The starting design is an antibody Fv that sits across strands and an adjoining helix of acylphosphatase, with VH mainly on the strands and VL mainly on the helix.

Target: MKKRLEAKVYGRVQVVMFRDFTQRNARKLGLTGFARNETDGTVWVVAEGEEEKLKLLLAKLNRGPMFARVEEVEIEWKEPSGKFRDFAIEYAN

Starting design: VH: QVQLVQSGAEVKKPGASVKVSCKAFGYIFTDRALHWVRQAPGQGLEWVGWILPRYGKSRYAQKFQGRVTMTRDTSISTAYMELSRLRSDDTAVYYCARAPGPGGKGFDSWGQGTMVTVSS VL: DIQMTQSPSSVSASVGDRVTIACQASQYISNFLNWYQQRPGKAPQLLIYKASTLQSGVPSRFSGSGSGTDFTLTINSLQPEDFATYYCQQTFIVPLTFGGGTKLEIK

This is the structural model for those sequences.
Amino acid sequence: MKKRLEAKVYGRVQVVMFRDFTQRNARKLGLTGFARNETDGTVWVVAEGEEEKLKLLLAKLNRGPMFARVEEVEIEWKEPSGKFRDFAIEYAN
Amino acid sequence: QVQLVQSGAEVKKPGASVKVSCKAFGYIFTDRALHWVRQAPGQGLEWVGWILPRYGKSRYAQKFQGRVTMTRDTSISTAYMELSRLRSDDTAVYYCARAPGPGGKGFDSWGQGTMVTVSS
Amino acid sequence: DIQMTQSPSSVSASVGDRVTIACQASQYISNFLNWYQQRPGKAPQLLIYKASTLQSGVPSRFSGSGSGTDFTLTINSLQPEDFATYYCQQTFIVPLTFGGGTKLEIK
Repeated sequence: MKKRLEAKVYGRVQVVMFRDFTQRNARKLGLTGFARNETDGTVWVVAEGEEEKLKLLLAKLNRGPMFARVEEVEIEWKEPSGKFRDFAIEYAN
Repeated sequence: QVQLVQSGAEVKKPGASVKVSCKAFGYIFTDRALHWVRQAPGQGLEWVGWILPRYGKSRYAQKFQGRVTMTRDTSISTAYMELSRLRSDDTAVYYCARAPGPGGKGFDSWGQGTMVTVSS
Repeated sequence: DIQMTQSPSSVSASVGDRVTIACQASQYISNFLNWYQQRPGKAPQLLIYKASTLQSGVPSRFSGSGSGTDFTLTINSLQPEDFATYYCQQTFIVPLTFGGGTKLEIK
């Protein structure tokens, strides 16, 4: 079943290649969406695809890349928009 | 050496509030989430919620939503849990515990516990 | 919410026995599963995290296994100090949840 996962990742998660890590793993899982650094120091992740694959991405987000320290991952499940064609890195502004 | 030191036991009447403190030692207080877990006499462990001291952000288990508030004072490395409209089934030992995050170690440091007794 | 079902709820065993405690999650939690030991009147102590990694200072007679939804704690060659209550806990999705506990009693 197709779903949308929205995740806010707290911790030492910027300047540790977290968005690149997320993009690579999402692409391997066939997921679409984006990852973006937020001004409060968190990373925002939006992913759409099969629910089982989204849960695998969530496991990766909880671990993070080397040198990241993930404190918490806050999630919501939503209906997919269907508007993403790949998994991108977005920039603020 | 990581240590979490909690405030002393409390006896309260139904309808009152209680505020338990948890002072952290031996690590950077704002770098780790703190969790609150309770245990009624002879019962298992029940997660109450977490606070992220850096952000002041907190989340609570649904059954406590609206009755619990978690706060902190970063200047003295102390977290607080306040539970209002107390009922007799809130009688429990309340623990604070440190977690490095979902991908890290589990709750590797626990406070000594604070007994809260709610009786008429 | 993810329910954690722990079995058995109690077990009687002798010093030197092998004991196995099971923990089952109601949905996928990867390896985000911890085990705690709690002695009467004391705070829980972490034994195992990430399903199978021993916490520093924990005797090697303790081991954990599993991934996904089914997990096991094994205690080899029970010692007198091992008679306690054991809890599993998932940390994959908030709210964090514990198993109901397994009380290990001396026979």

All structures and binding changes here are computed, not observed. Numbering is sequential along each chain, and residues not marked VH or VL belong to the target.

VH Leu52 and VH Tyr55 lie against Tyr10, while VH Asp31, VH Arg54 and VH Arg59 form salt bridges with Arg69, Glu71 and Glu74, respectively. Aromatic VL side chains cover the helix between Lys55 and Asn62. Each step modifies the parent sequence, the best design so far, and only improvements are carried forward.

Step 1 is VH Pro102Ile + VL Phe32Lys. The proline touches Asn62 and Val70 through Glu72, and the phenylalanine touches Ala59 and Asn62. If tested, this pair should come out far behind the parent sequence. No reliable pose emerges, possibly because a flexible, charged lysine replaces a ring against the helix.

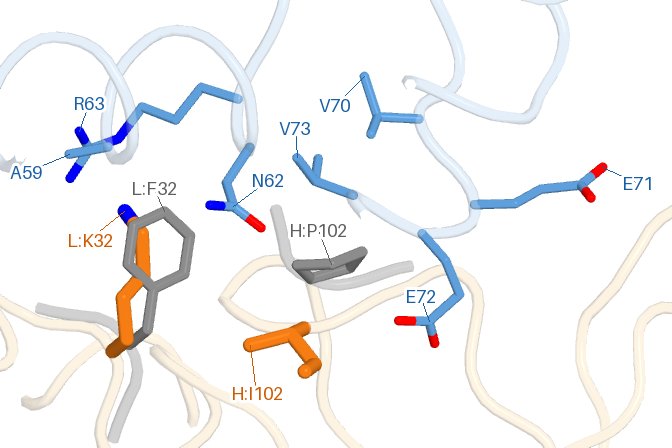
VH Pro102Ile + VL Phe32Lys overlaid on the parent pose near Ala59, Asn62 and Glu71, with old side chains gray, new ones orange and target residues blue. Here and below, any dashes link polar atoms that lie close in one sampled model; a bond that most other predictions lack is treated as absent in the text.

Step 2, VL Asn31Trp + VL Val94Asn, replaces an asparagine with no lasting contact and a valine that grazes Glu72. Binding is likely unchanged. The tryptophan rests on Arg63, the new asparagine hydrogen-bonds to Glu72, and the VL Phe92 backbone bonds to Asn62. These gains may only repay the cost of displacing water.

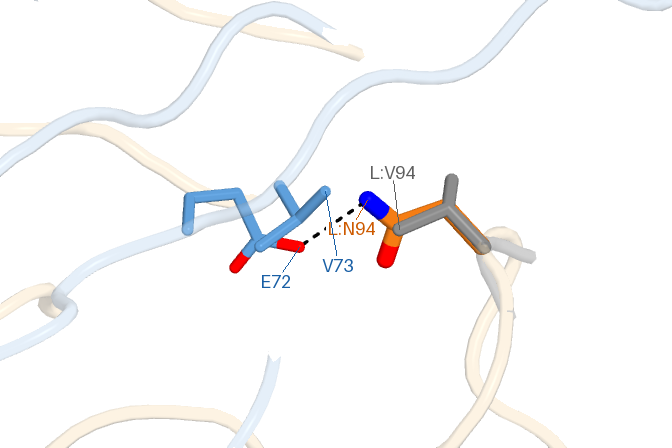
VL Val94Asn beside Glu72 and Val73.

Step 3 is VH Tyr55Asp + VH Gly103Arg. The tyrosine contacts Tyr10 and Thr42 and hydrogen-bonds to the Gly11 backbone, while the glycine shares a backbone hydrogen bond with Asn62. Following these substitutions, the complex shows greatly impaired predicted binding. The pose shifts, the aspartate finds no stable partner, and the arginine lies against Arg63. Lost aromatic packing and adjacent positive charges may both contribute.

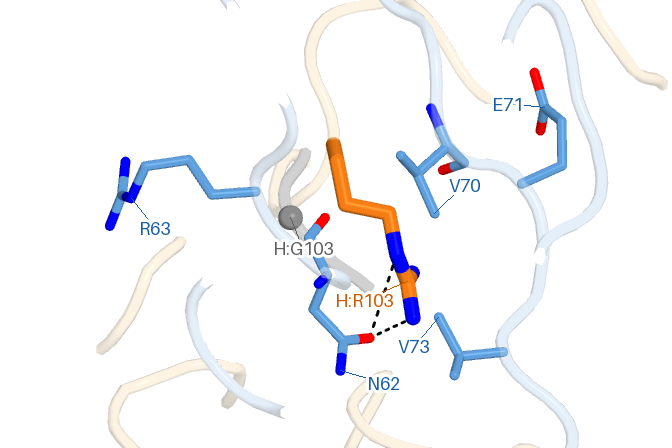
VH Gly103Arg near Asn62 and Arg63.

Step 4 is VH Arg32Asp + VH Pro102Asn. The arginine sits near the like-charged Arg69, and the proline spans Asn62 and Val70 through Glu72. In a word, the prediction is better, and this becomes the parent sequence. VH Asp32 takes over the Arg69 salt bridge from VH Asp31, and VH Lys105 pairs with Glu72. Turning repulsion into attraction plausibly outweighs losing the proline's packing and the VH Gly103 bond to Asn62.

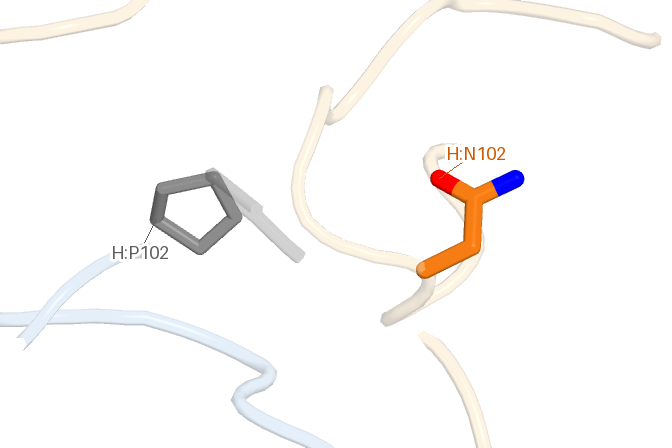
VH Pro102Asn, with the earlier binder overlaid on the new pose and no target residue close enough to draw.

Step 5, VL Phe92Gln + VL Ile93Phe, alters two residues that share Leu58 and also touch Ala59 and Ile75, respectively. In a test, this variant should fall well behind the parent sequence. It cannot be placed with confidence. The nonpolar patch may suit neither a polar glutamine nor a bulkier replacement for isoleucine.

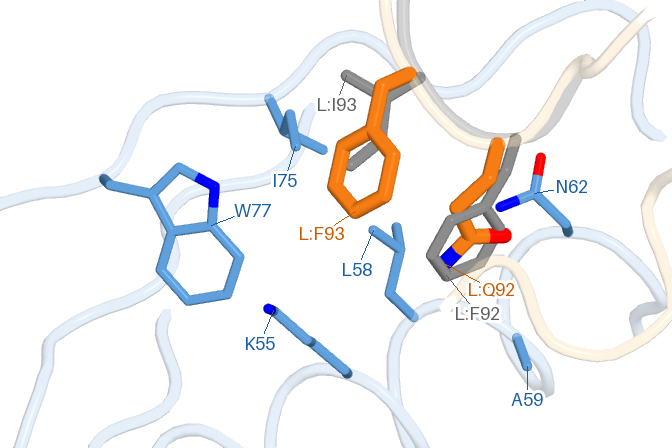
VL Phe92Gln + VL Ile93Phe overlaid on the parent pose near Leu58, Ala59 and Ile75.

Step 6 is VH Gly101Ala + VL Val94Ala. The glycine brushes Arg69 and Val70, and the valine brushes Glu72. The likely result is better binding, and both substitutions are kept. VH Ala101 packs against Arg69 and Glu71, and neighboring VH Asn102 now contacts Arg69 and hydrogen-bonds to the Ala68 and Val70 backbones. VL Ala94 makes no persistent contact. The added methyl group may fill a gap and steady the VH loop.

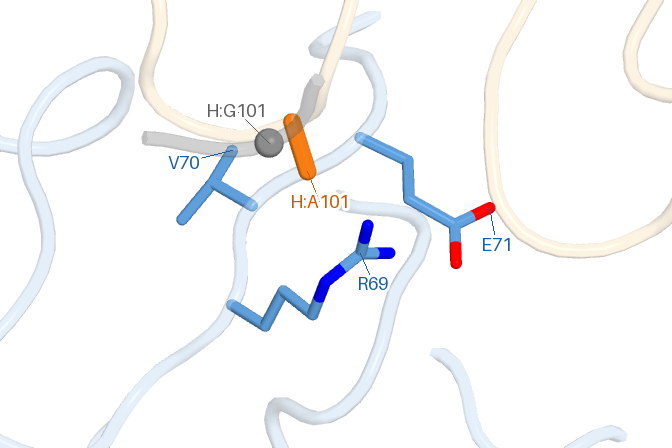
VH Gly101Ala beside Arg69, Val70 and Glu71.

Step 7, VH Leu52Asn + VL Tyr28Leu, replaces a leucine on Tyr10 and Glu72 and a tyrosine on Lys55 and Leu56. With these changes, modelled binding is severely impaired. The asparagine hydrogen-bonds to Glu71, but the new leucine scarcely reaches Lys55. The pose moves, separating VH Tyr55 from Tyr10 and Gly11 and breaking the VH Arg54 salt bridge. The original packing probably helps hold the binder in register.

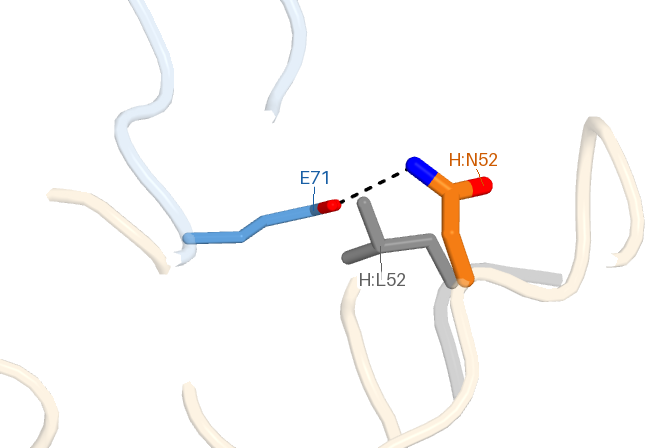
VH Leu52Asn near Glu71, with the earlier binder overlaid on the new pose.

Step 8 is VH Tyr55Lys + VL Ser30Gly. The tyrosine engages Tyr10, Gly11 and Thr42, and the serine hydrogen-bonds to Arg63. The predicted outcome, in a word, is worse. The lysine bonds to the Asp40 backbone instead, the glycine loses contact, and VH Arg54 parts from Glu71. A flexible chain seems a poor substitute for the ring on Tyr10.

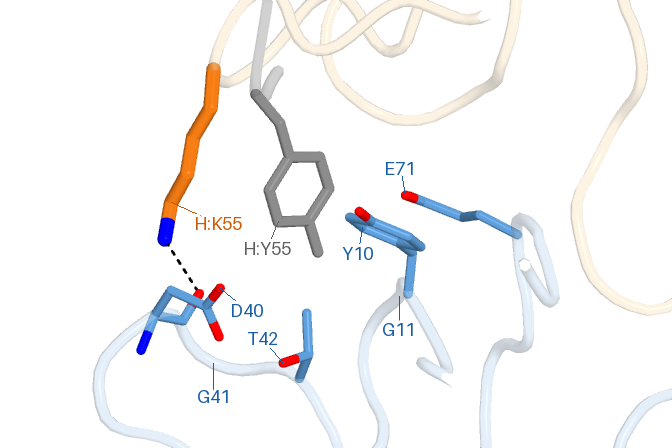
VH Tyr55Lys among Tyr10, Gly11, Asp40 and Thr42.

Step 9, VH Asp32Asn + VH Tyr55Asn, changes the salt-bridge partner of Arg69 and the same tyrosine on Tyr10. If tested, it should trail the parent sequence. Neither asparagine holds a contact, although VH Trp50 now meets Tyr10. That gain apparently cannot make up for the missing charge and ring.

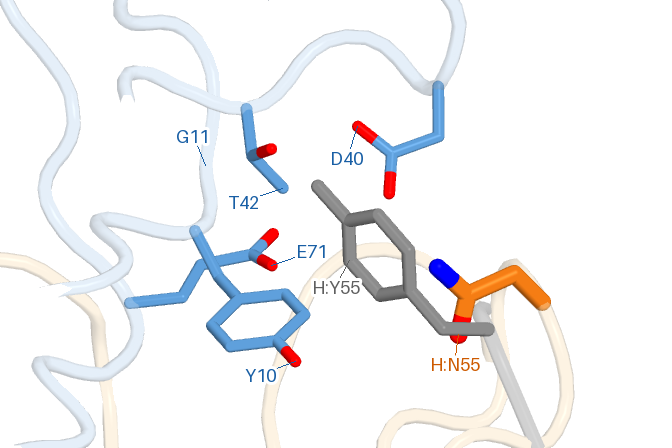
VH Tyr55Asn near Tyr10, Gly11 and Thr42.

Step 10 is VH Arg54Asn + VL Phe92Ser. The arginine pairs with Glu71, and the phenylalanine covers Leu58 and Ala59. In short, binding is likely much worse. No dependable pose is found, so contacts cannot explain the result, but removing a salt bridge and a hydrophobic contact could loosen both chains at once.

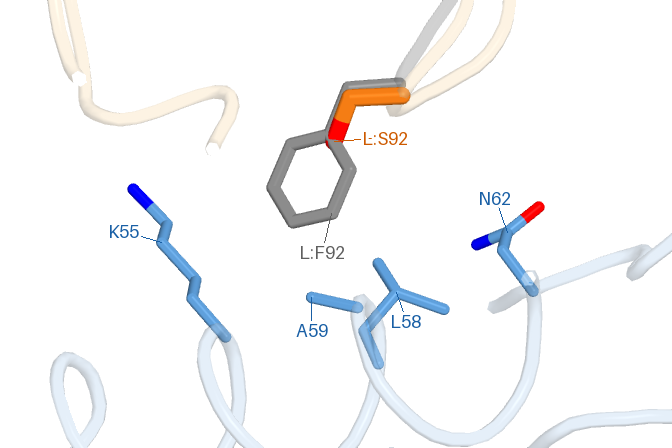
VL Phe92Ser overlaid on the parent pose near Leu58 and Ala59.

Step 11 is VH Ala101Asn + VH Asn102Trp. Both original residues touch Arg69; the alanine also meets Glu71, and the asparagine bonds to the Ala68 and Val70 backbones. After the change, the complex shows impaired predicted binding. VH Asn101 retains contact with Arg69 and makes a backbone bond with Val70, but the tryptophan only skims Arg69 and the VH Asp32 salt bridge breaks. Larger side chains may disturb the fit around Arg69.

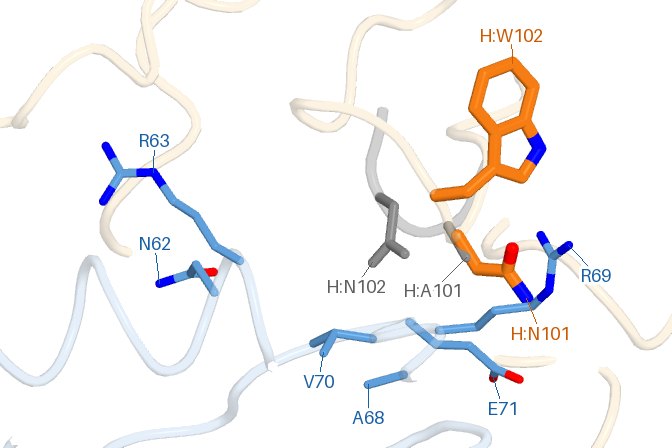
VH Ala101Asn + VH Asn102Trp near Ala68, Arg69, Val70 and Glu71.

Step 12, VH Pro100Asn + VL Thr91Asn, replaces two residues without sustained target contact. Summed up in a word, predicted binding is better, and the pair joins the parent sequence. VH Asn100 lightly touches Arg69, while VL Asn91 remains unengaged. VH Asn102 trades its bonds to the target backbone for a hydrogen bond to Arg69, and VH Lys105 bonds to Asn62. Direct contacts at the substituted positions explain little, though removing proline may let the loop settle differently.

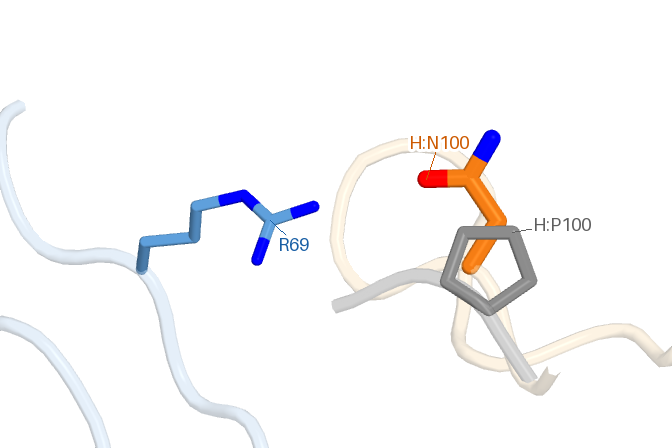
VH Pro100Asn beside Arg69.

Step 13, VL Tyr28Val + VL Phe32Asn, exchanges one ring on Lys55 and Leu56 and another on Ala59 and Asn62. On testing, it should finish behind the parent sequence. Neither replacement maintains contact, presumably because both are too short to reach the helix.

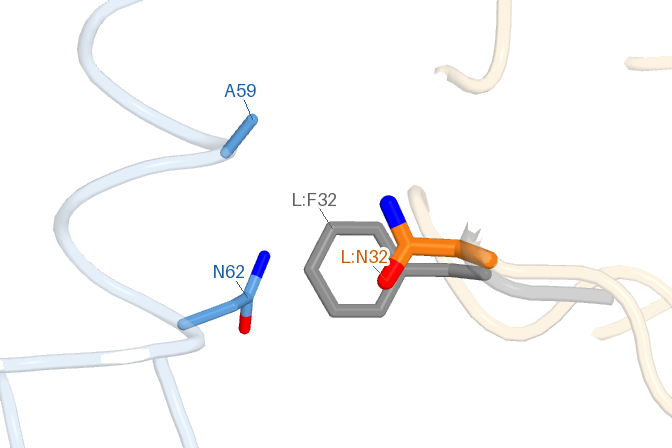
VL Phe32Asn near Ala59 and Asn62.

Step 14 is VH Leu52Lys + VL Ile93Met. The leucine rests on Tyr10 and Glu72, and the isoleucine on Leu58 and Ile75. Put briefly, much weaker binding is expected. The binder adopts a different pose, with the lysine salt-bridged to Glu71 and the methionine against Asp40. As in step 7, a polar link to Glu71 appears not to replace nonpolar packing.

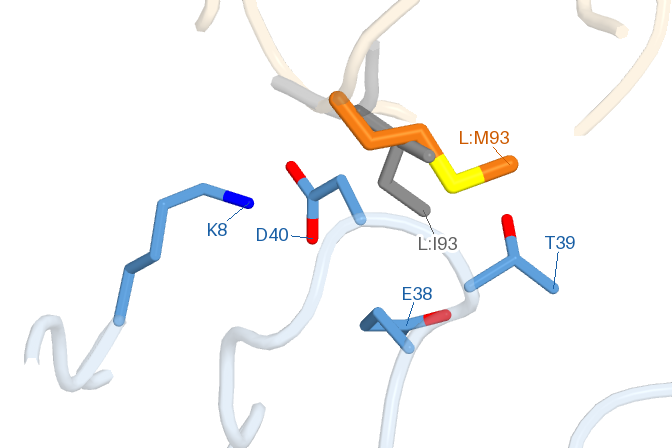
VL Ile93Met near Thr39 and Asp40, with the earlier binder overlaid on the new pose.

Step 15 is VL Tyr28His + VL Phe92Tyr. The original tyrosine lies on Lys55 and Leu56, and the phenylalanine on Leu58 and Ala59. Following these substitutions, computed binding is strongly impaired. VL Tyr92 keeps the packing and adds a hydrogen bond to the Lys55 backbone, whereas the histidine disengages. That loss may contribute, but the contacts do not explain so large a drop.

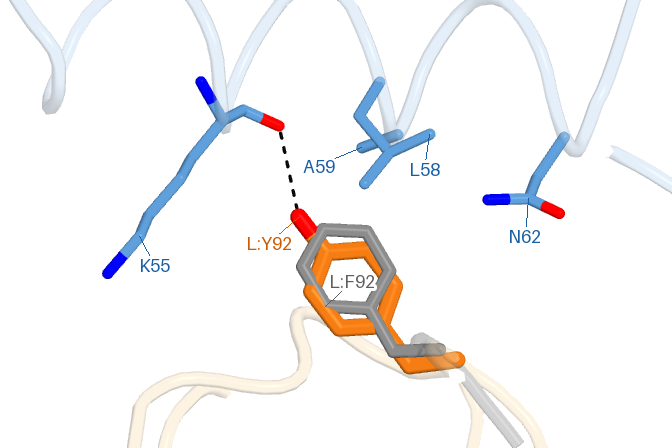
VL Phe92Tyr beside Lys55, Leu58 and Ala59.

The best design comes from step 12 and carries VH Arg32Asp + VH Pro100Asn + VH Gly101Ala + VH Pro102Asn + VL Thr91Asn + VL Val94Ala. It is predicted to bind far better than the starting design, with a confidently modelled interface.

Final design: VH: QVQLVQSGAEVKKPGASVKVSCKAFGYIFTDDALHWVRQAPGQGLEWVGWILPRYGKSRYAQKFQGRVTMTRDTSISTAYMELSRLRSDDTAVYYCARANANGGKGFDSWGQGTMVTVSS VL: DIQMTQSPSSVSASVGDRVTIACQASQYISNFLNWYQQRPGKAPQLLIYKASTLQSGVPSRFSGSGSGTDFTLTINSLQPEDFATYYCQQNFIAPLTFGGGTKLEIK

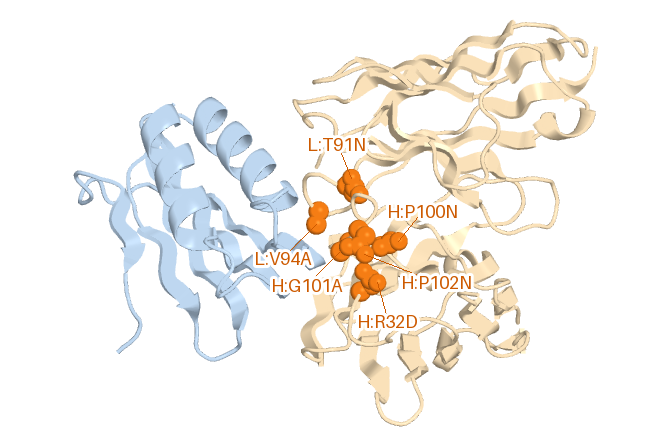
The final complex, with the target pale blue, the binder pale orange and side chains that differ from the start as orange spheres.

Because every step pairs two substitutions, preferences at single positions are inferences. Along the strands, the predictions favor complementary charges: VH Asp32 facing Arg69, VH Arg54 facing Glu71 and VH Arg59 facing Glu74, the last never varied. They also favor nonpolar VH Leu52 and aromatic VH Tyr55 on Tyr10, and the compact run of VH Asn100, VH Ala101 and VH Asn102 beside Arg69. On the helix, they favor the rings of VL Tyr28, VL Phe32 and VL Phe92, with VL Ile93 bridging Leu58 and Ile75.

The predictions argue against a positive charge at VH position 32, extra bulk at VH positions 101 and 102, and smaller or more polar replacements for the residues covering Tyr10 and the helix, even when those replacements add a hydrogen bond or salt bridge.